Side chains at the interface of a nanobody and an Mth938-like protein

The starting design was a nanobody (VHH) seated against a helical stretch of its target, an Mth938-like domain-containing protein from Rhodospirillales. All structures and binding effects described here were predicted by computation, not measured in a laboratory.

Target sequence: MADSEPRAPAAGVPQVIQSYGGGGFRVAGQRHKGSLILHPRRAEPWPVAAGSDISLESLKGLLARDNAVEMLLVGCGPRFLAPPKDIAQAVRAAGAGLEWMTTAAACRTWNLLLVDERAVIAALIAVE

Starting nanobody: QVQLVETGGGLVQAGGSLRLSCAASGNISSIADFGWFRQAPGKQRELVAAIISTGFIKYADSVKGRFTISRDNTKGSVYLQMNSLKPEDTAVYYCAAETERTTLFLGGYWGRGTQVTVSS

Here is the predicted structure of the unmutated complex.
């Protein structure tokens, strides 16, 4: 047996954001067009084009999942828009924290949070 | 360019406190985030605390509850209040800054460091 590292559980690659802009994101070496939902080890499209279009319906599936989300991080676009009250209330009712900021700040925050791989999910509006 | 200068390091007995300061100069309006890192002899440099432009703060687990990061945007300064110090906190402490264009302080600005030594 060589000095190999212990075999990690079968899981996706950590979803580190490398860059953003041009209407999308580069994450874990892959380019994603449009807005994006990030889990620690996978990404999925978020069909919400602008921060003003963010609705509870577009997010609530993330909160209803069996895995308790400890924090929902939202990048609301190029400029800060206050979070809708119903979203803030729903996240609190789910027992999670909410961090709501511009997309640029959210990308940097996501990478810091990803180090711990806690139950964090990001929802990021694409910016130019 | 941004230049960073740390002050406040020194020798302290276990259980004591120190306050580190870091003053930025140059194009300080370009700074989005500040961080404190440390490196003990023979170990990799590790993040101690970071403070994002929004006020979001991340601490390393080993310092939570003992250390407090803060910033003064008017002065372009960041601080680290270190309480209940342990010998394991002995390291060179570095101030770091980054713009919106970088992440994890890769390619950011770094100070020369200040030695903190905690005697048992």
């Amino acid at each position: 047996m060589a000095d190999s590292e212990p075999r990690a559980p079968a899981a996706g690659v950590p979803q580190v954001i490398q860059s953003y802009g041009g209407g999308g994101f580069r994450v874990a070496g892959q380019r994603h067009k449009g807005s994006l939902i990030l889990h620690p080890r996978r990404a999925e499209p978020w069909p919400v084009a602008a921060g003003s279009d963010i609705s509870l319906e577009s997010l609530k599936g993330l909160l209803a999942r069996d895995n308790a989300v400890e924090m929902l991080l939202v990048g609301c676009g190029p400029r800060f828009l206050a979070p809708p009250k119903d979203i803030a209330q729903a996240v609190r009712a789910a027992g999670a924290g909410l961090e709501w900021m511009t997309t640029a700040a959210a990308c940097r925050t996501w990478n810091l949070l990803l180090v711990d791989e806690r139950a964090v999910i990001a929802a990021l509006i694409a910016v130019e | 360019q941004v230049q960073l200068v740390e002050t406040g390091g020194g020798l302290v007995q276990a259980g004591g406190s120190l306050r580190l300061s870091c003053a930025a100069s140059g194009n300080i309006s370009s700074i989005a985030d500040f961080g404190w890192f440390r490196q003990a002899p023979g170990k990799q440099r590790e993040l101690v605390a970071a403070i994002i432009s929004t006020g979001f703060i991340k601490y390393a687990d080993s310092v939570k509850g003992r250390f407090t990061i803060s910033r003064d945007n008017t002065k372009g300064s960041v601080y680290l209040q270190m309480n209940s110090l342990k010998p394991e906190d002995t390291a060179v402490y570095y101030c770091a800054a980054e713009t919106e264009r970088t992440t994890l302080f890769l390619g950011g600005y770094w100070g020369r460091g200040t030695q903190v030594t905690v005697s048992s």

Residues are numbered sequentially along each chain, not by an antibody scheme. In the binder's CDR1, Asp33 formed a salt bridge with target Arg108. In CDR2, Ser53 hydrogen-bonded to the same arginine, Ala50 and Ile52 rested against target Leu112, Thr54 met target Met101, and Phe56 lay among target Met71, Glu99, Thr109 and Leu113. Binder Lys58 paired with target Asp116, which also had the like charge of framework Asp61 nearby. From CDR3, Thr103 and Leu104 reached target Asn111.

Trial 1 made the binder substitutions Ala32Pro + Phe56Trp. Ala32 had only grazed target Arg108, while Phe56 occupied the patch around target Leu113. The variant was predicted to bind much more weakly. Pro32 made no lasting contact. Trp56 hydrogen-bonded to target Glu99 but lost Met71, and binder Ile52 and Leu104 came away from target Leu112. The larger ring may have disturbed the seating, or proline may have strained CDR1.

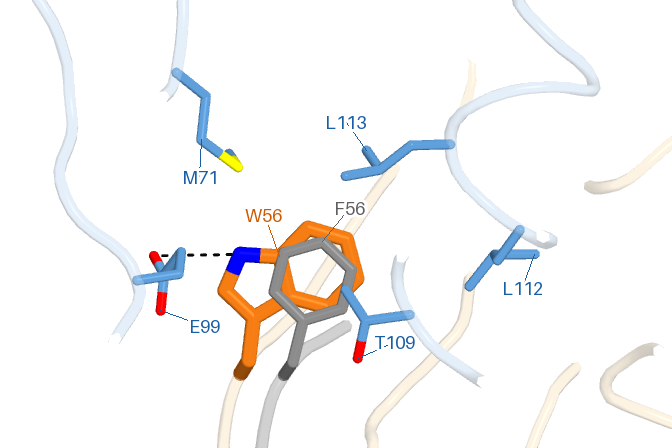
Phe56Trp, with the old side chain gray, the new one orange, and target Met71, Glu99, Thr109, Leu112 and Leu113 blue. In every panel, a dashed line is a polar contact in that particular model; the discussion ignores those that don't recur across predictions.

Trial 2, again from the starting design, introduced Ile52Tyr + Leu104Asp. Both original residues touched target Leu112, and Leu104 also met Asn111. This pair was expected to hurt greatly. No reliable binding arrangement emerged, but crowding a target leucine on one side and offering it a charge on the other plausibly spoiled a hydrophobic contact.

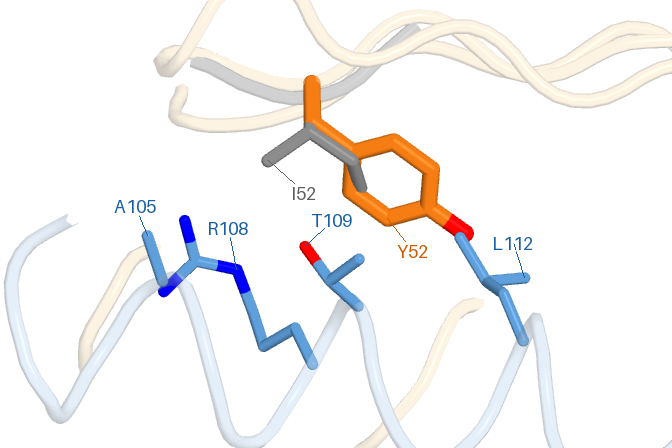
Ile52Tyr, overlaid on the earlier pose beside target Arg108, Thr109 and Leu112.

Trial 3 tested Ala32Ser + Asp33Glu, where alanine had brushed target Arg108 and aspartate had paired with its charge. The variant was predicted to bind far worse, and its placement was uncertain. Glutamate keeps the charge but adds a methylene group, so the salt bridge may have depended on reach, although the serine could also have contributed.

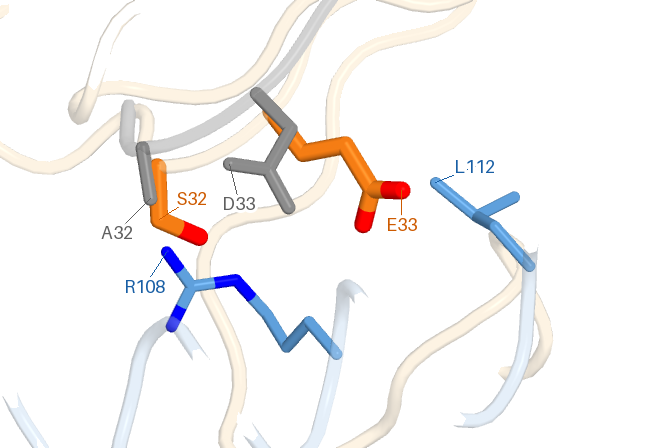
Ala32Ser + Asp33Glu, overlaid on the earlier pose near target Arg108 and Leu112.

Trial 4 combined Thr54Ser + Glu100Asp. Thr54 lay against target Met101, and Glu100 in CDR3 only skimmed target Tyr20, Ala104 and Arg108. The variant was predicted to bind more tightly and became the best design so far. Ser54 kept the methionine contact, while Asp100 hydrogen-bonded to Tyr20 and formed a salt bridge with Arg108. Binder Thr102 gained hydrogen bonds to the backbone of target Ile17 and Gln18, though binder Thr103 lost its bond to Asn111. A closer fit of CDR3 was a plausible cause, but neither substitution was tested alone.

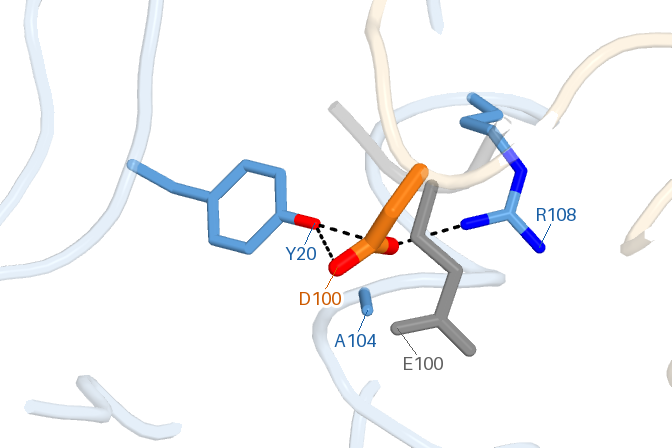
Glu100Asp with target Tyr20, Ala104 and Arg108.

Trial 5 added Ser54Arg + Phe56Met to that design, changing the serine beside target Met101 and the ring beside target Thr109 and Leu113. The result was expected to be a much weaker binder. It could not be placed with confidence. Arginine may have been too large for the site, and flexible methionine may have been a poor replacement for a flat ring.

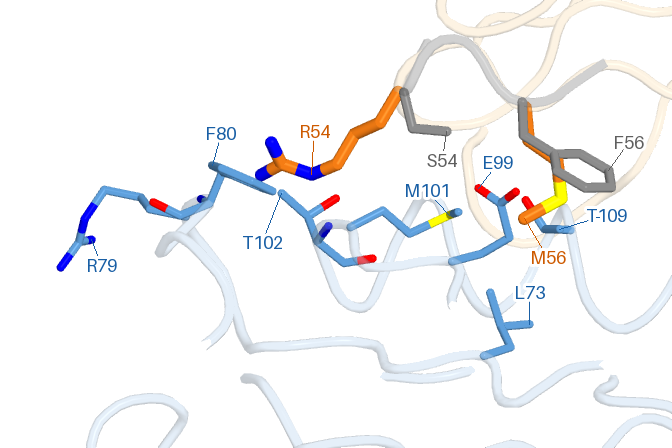
Ser54Arg + Phe56Met, overlaid on the earlier pose near target Phe80, Glu99, Met101 and Thr109.

Trial 6 made Ile52Phe + Phe56Leu, altering the contacts with target Leu112 and the neighboring Leu113 patch. Binding was predicted to be far weaker, with no dependable model of the complex. Both positions stayed hydrophobic, which suggested that this surface also demanded particular shapes.

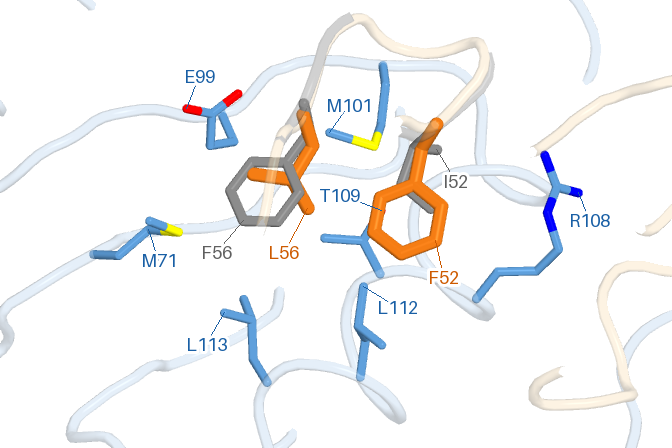
Ile52Phe + Phe56Leu, overlaid on the earlier pose near target Met71, Thr109, Leu112 and Leu113.

Trial 7 tried Asp33Phe + Asp100Glu. Both aspartates formed salt bridges with target Arg108, and Asp100 also bonded to Tyr20. The substitutions were expected to hurt badly. The nanobody adopted a different orientation, with Phe33 against target Thr109 and Leu112, and Glu100 against target Met101, near the like charge of target Glu99. Removing the arginine's partner at position 33 may have released the original arrangement.

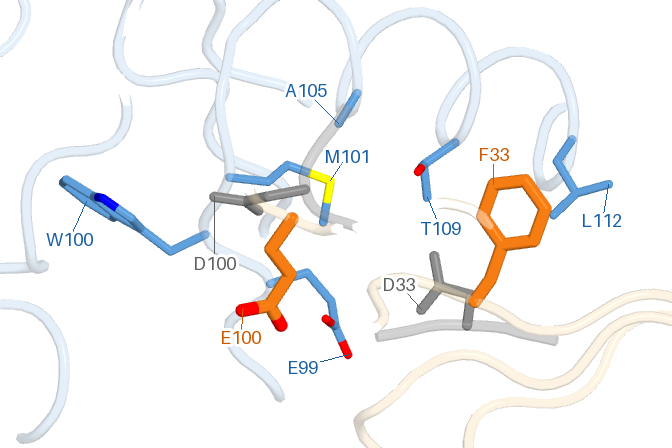
Asp33Phe + Asp100Glu, with the old binder overlaid on the new pose near target Glu99, Met101, Thr109 and Leu112.

Trial 8 introduced Ala32Tyr + Ser54Tyr at two small residues, one at the fringe of target Arg108 and the other against Met101. The variant was predicted to bind much worse. Its position on the target was unresolved, so a lack of room for the rings remained only a possible explanation.

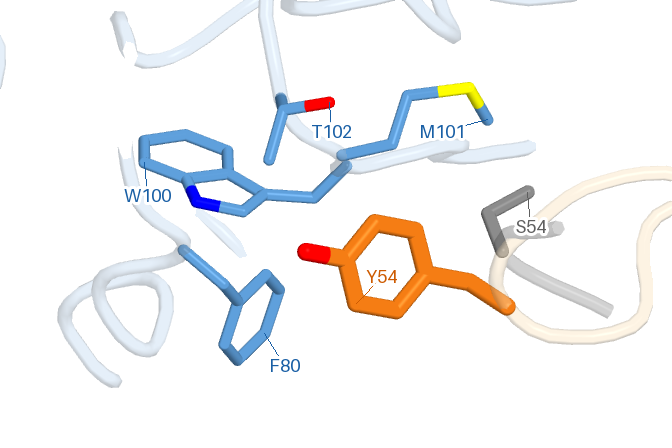
Ser54Tyr with target Phe80, Trp100, Met101 and Thr102.

Trial 9 tested Asp100Ile + Arg101Tyr. Asp100 engaged target Tyr20 and Arg108, whereas Arg101 scarcely reached Arg108. The variant was predicted to bind about equally well and was not kept. Ile100 retained the backbone hydrogen bond to Tyr20, and Tyr101 found no steady partner. Binder Thr103 regained target Asn111 as binder Thr102 lost its bonds to the target backbone. The salt bridge from position 100 thus appeared dispensable, perhaps because other contacts compensated.

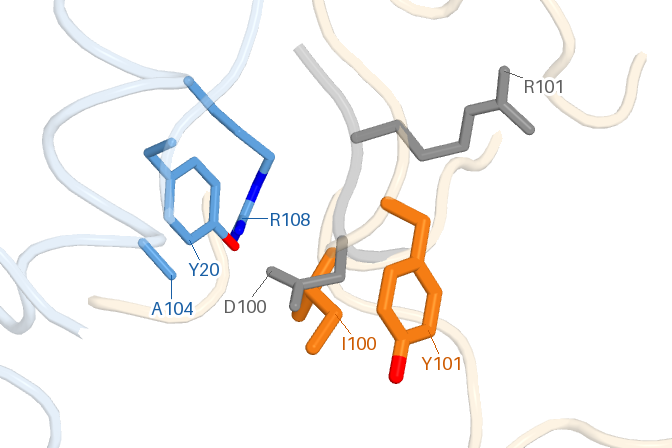
Asp100Ile + Arg101Tyr with target Tyr20, Ala104 and Arg108.

Trial 10 made Thr99Glu + Asp100Glu, changing the same aspartate along with a threonine that lightly touched target Arg108. The pair was expected to help, and this became the best design so far. Binder Glu99 still only grazed Arg108, while Glu100 lay against target Ala104 and hydrogen-bonded through its backbone to Arg108. Binder Arg101 now rested on target Tyr20 and bonded to its side chain and backbone. The gain seemed to come from a rearranged loop more than from the added charge.

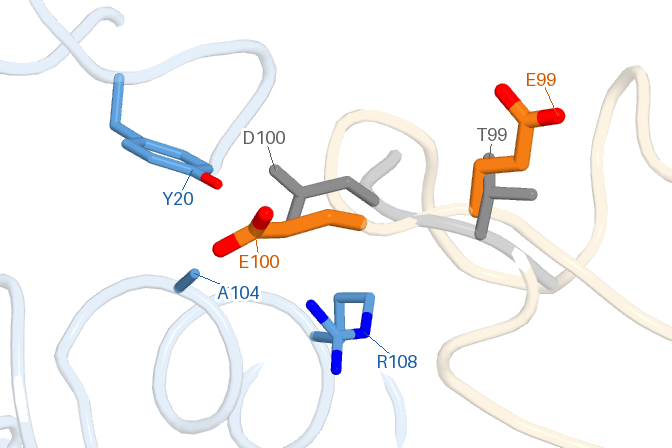
Thr99Glu + Asp100Glu with target Tyr20, Ala104 and Arg108.

Trial 11 applied Ile52Asn + Arg101Asp to the residues resting on target Leu112 and Tyr20, respectively. The variant was predicted to bind far more weakly. Asn52 hydrogen-bonded to target Thr109 instead of covering Leu112, Asp101 hardly reached Tyr20, and binder Ser53 and Ser54 lost their contacts with target Arg108 and Met101. A new polar bond apparently could not repay those losses.

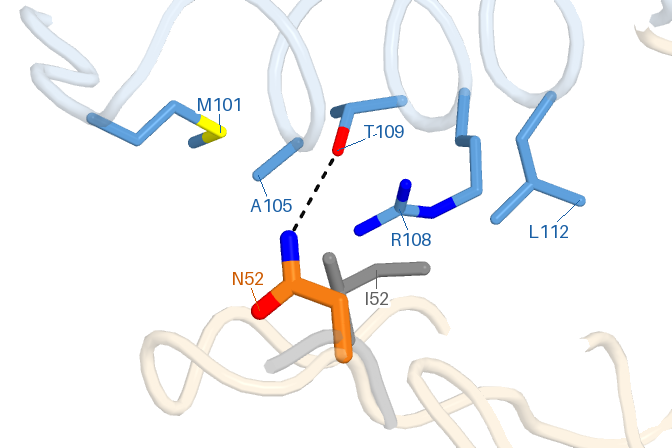
Ile52Asn with target Met101, Ala105, Arg108, Thr109 and Leu112.

Trial 12 introduced Glu98Leu + Gly107Asn in CDR3. Glu98 formed a salt bridge with target Arg108, and Gly107 had no stable target contact. The variant was expected to be a stronger binder and became the best design so far. Leu98 packed against Arg108, while Asn107 remained without a steady partner. Binder Ala50 returned to target Leu112, and binder Glu100 and Thr103 gained hydrogen bonds to target Tyr20 and Ile17, although some other contacts lapsed. Arginine offers a hydrocarbon stem as well as a charge, so with Asp33 already pairing the charge, leucine may have been the better neighbor. An effect of Asn107 on loop shape could not be excluded.

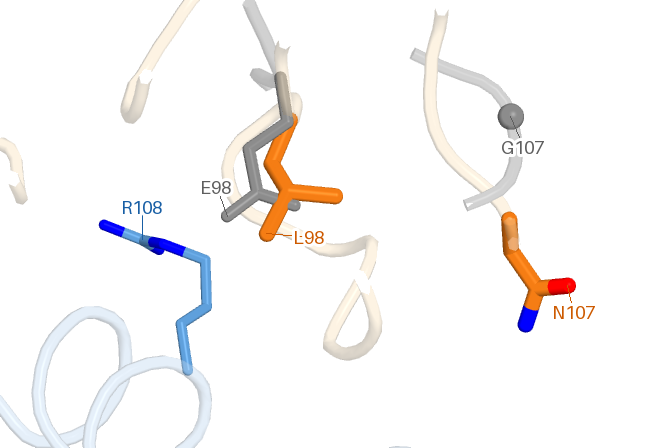
Glu98Leu + Gly107Asn with target Arg108.

Trial 13 tested Asp33Trp + Ser54Asn, replacing partners of target Arg108 and Met101. This design was predicted to bind much worse. The nanobody shifted, Trp33 settled on target Leu112, and Asn54 only skimmed Met101 and Ala105. Binder Leu98 and Glu100 also lost contacts, suggesting that the Asp33 salt bridge had helped hold CDR3 against the target.

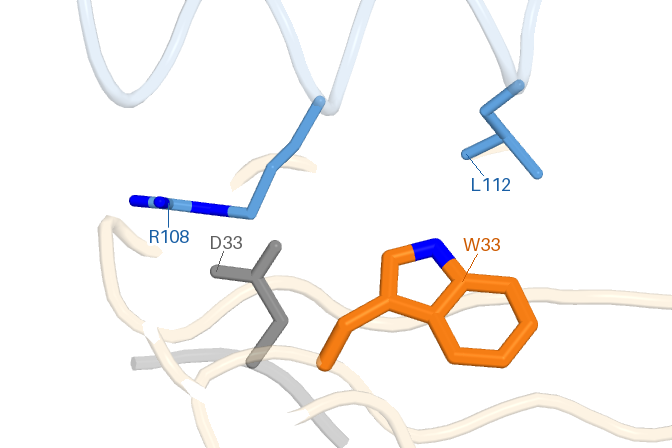
Asp33Trp with target Arg108 and Leu112.

Trial 14 combined Asp33Tyr + Leu98Glu. Both old residues lay against target Arg108, with the aspartate supplying the opposite charge. The exchange was expected to hurt severely. Glu98 formed a salt bridge with Arg108, but the nanobody sat differently, with Tyr33 on target Thr109 and Leu112. An acid at position 98 apparently could not stand in for one at 33.

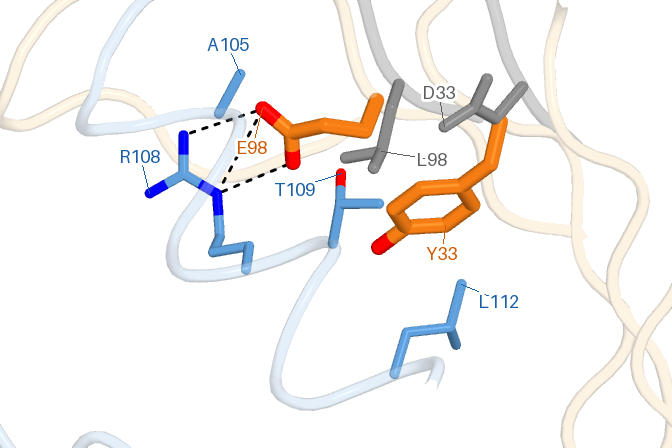
Asp33Tyr + Leu98Glu, with the old binder overlaid on the new pose near target Ala105, Arg108, Thr109 and Leu112.

Trial 15 made Ser53Val + Arg101Met. Ser53 hydrogen-bonded to target Arg108, while Arg101 lay on target Tyr20 and bonded to the backbones of Tyr20 and Glu128. The variant was predicted to bind more weakly. The new methionine kept the packing on Tyr20, and Val53 only brushed target Ala105 and Arg108. Neither side chain reproduced the old hydrogen bonds, which probably explained the decline.

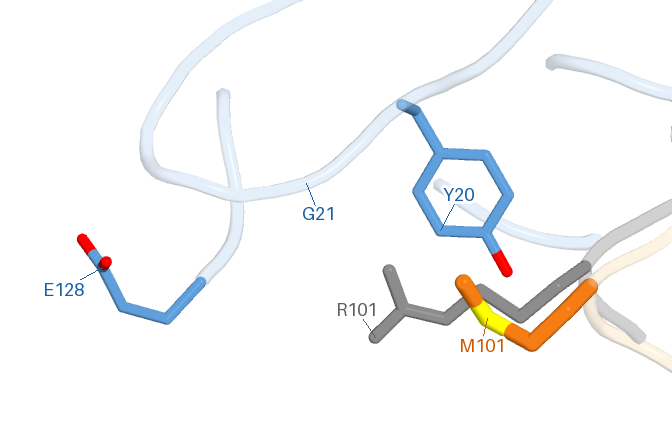
Arg101Met with target Tyr20, Gly21 and Glu128.

Trial 16 tried Ile52Phe + Thr102Lys. Ile52 fitted against target Ala105 and Leu112, and binder Thr102 was at the edge of target Arg108. The result was expected to be a far weaker binder. Phe52 contacted target Arg108, Thr109 and Leu112, but binder Ala50 lost Leu112, and Lys102 stayed marginal. The ring may have wedged the surfaces apart, and a positive charge near Arg108 may have added to the cost.

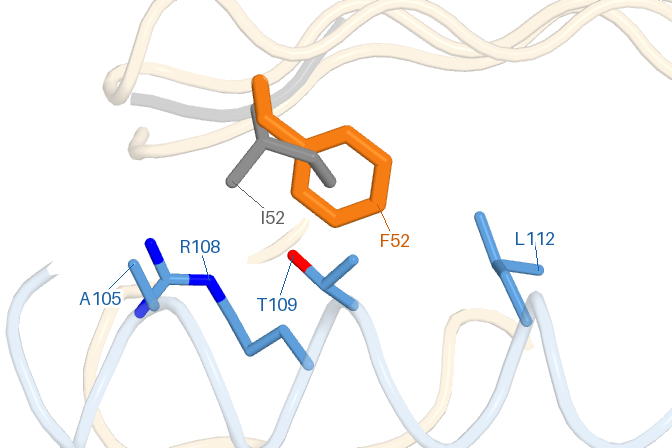
Ile52Phe with target Ala105, Arg108, Thr109 and Leu112.

The best design overall came from trial 12 and was predicted to bind far more tightly than the start, with a confidently modelled interface. It carried Thr54Ser + Glu98Leu + Thr99Glu + Gly107Asn, position 100 having returned to glutamate.

Final nanobody: QVQLVETGGGLVQAGGSLRLSCAASGNISSIADFGWFRQAPGKQRELVAAIISSGFIKYADSVKGRFTISRDNTKGSVYLQMNSLKPEDTAVYYCAALEERTTLFLNGYWGRGTQVTVSS

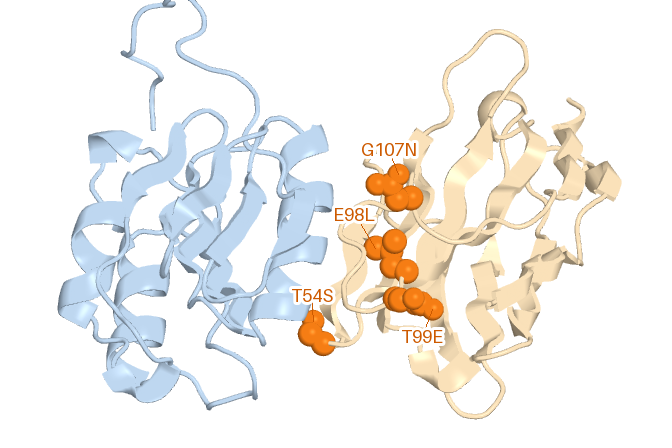
The final complex, with the target pale blue, the binder pale orange and the side chains that differ from the start as orange spheres.

Because substitutions came in pairs, the lessons for single positions remained inferences. The predictions favored a binder that surrounded target Arg108 with a short acid at position 33, a small hydrogen-bonding residue at 53 and nonpolar packing at 98. They favored Ala50 and Ile52 over target Leu112, a small residue at 54 beside target Met101, and phenylalanine at 56 against target Thr109 and Leu113. Binder Lys58, never varied, paired with target Asp116. CDR3 was more adaptable, and did best with Glu100, Arg101 and Thr103 hydrogen-bonding along the target stretch from Ile17 to Tyr20.

The predictions disfavored designs with glutamate or an aromatic residue at binder position 33, an aromatic residue or asparagine at 52, bulky residues at 54, or tryptophan, methionine or leucine at 56. On this target, they favored preserving the close fit of CDR1 and CDR2 around Arg108 and Leu112 while adjusting CDR3 to extend the interface.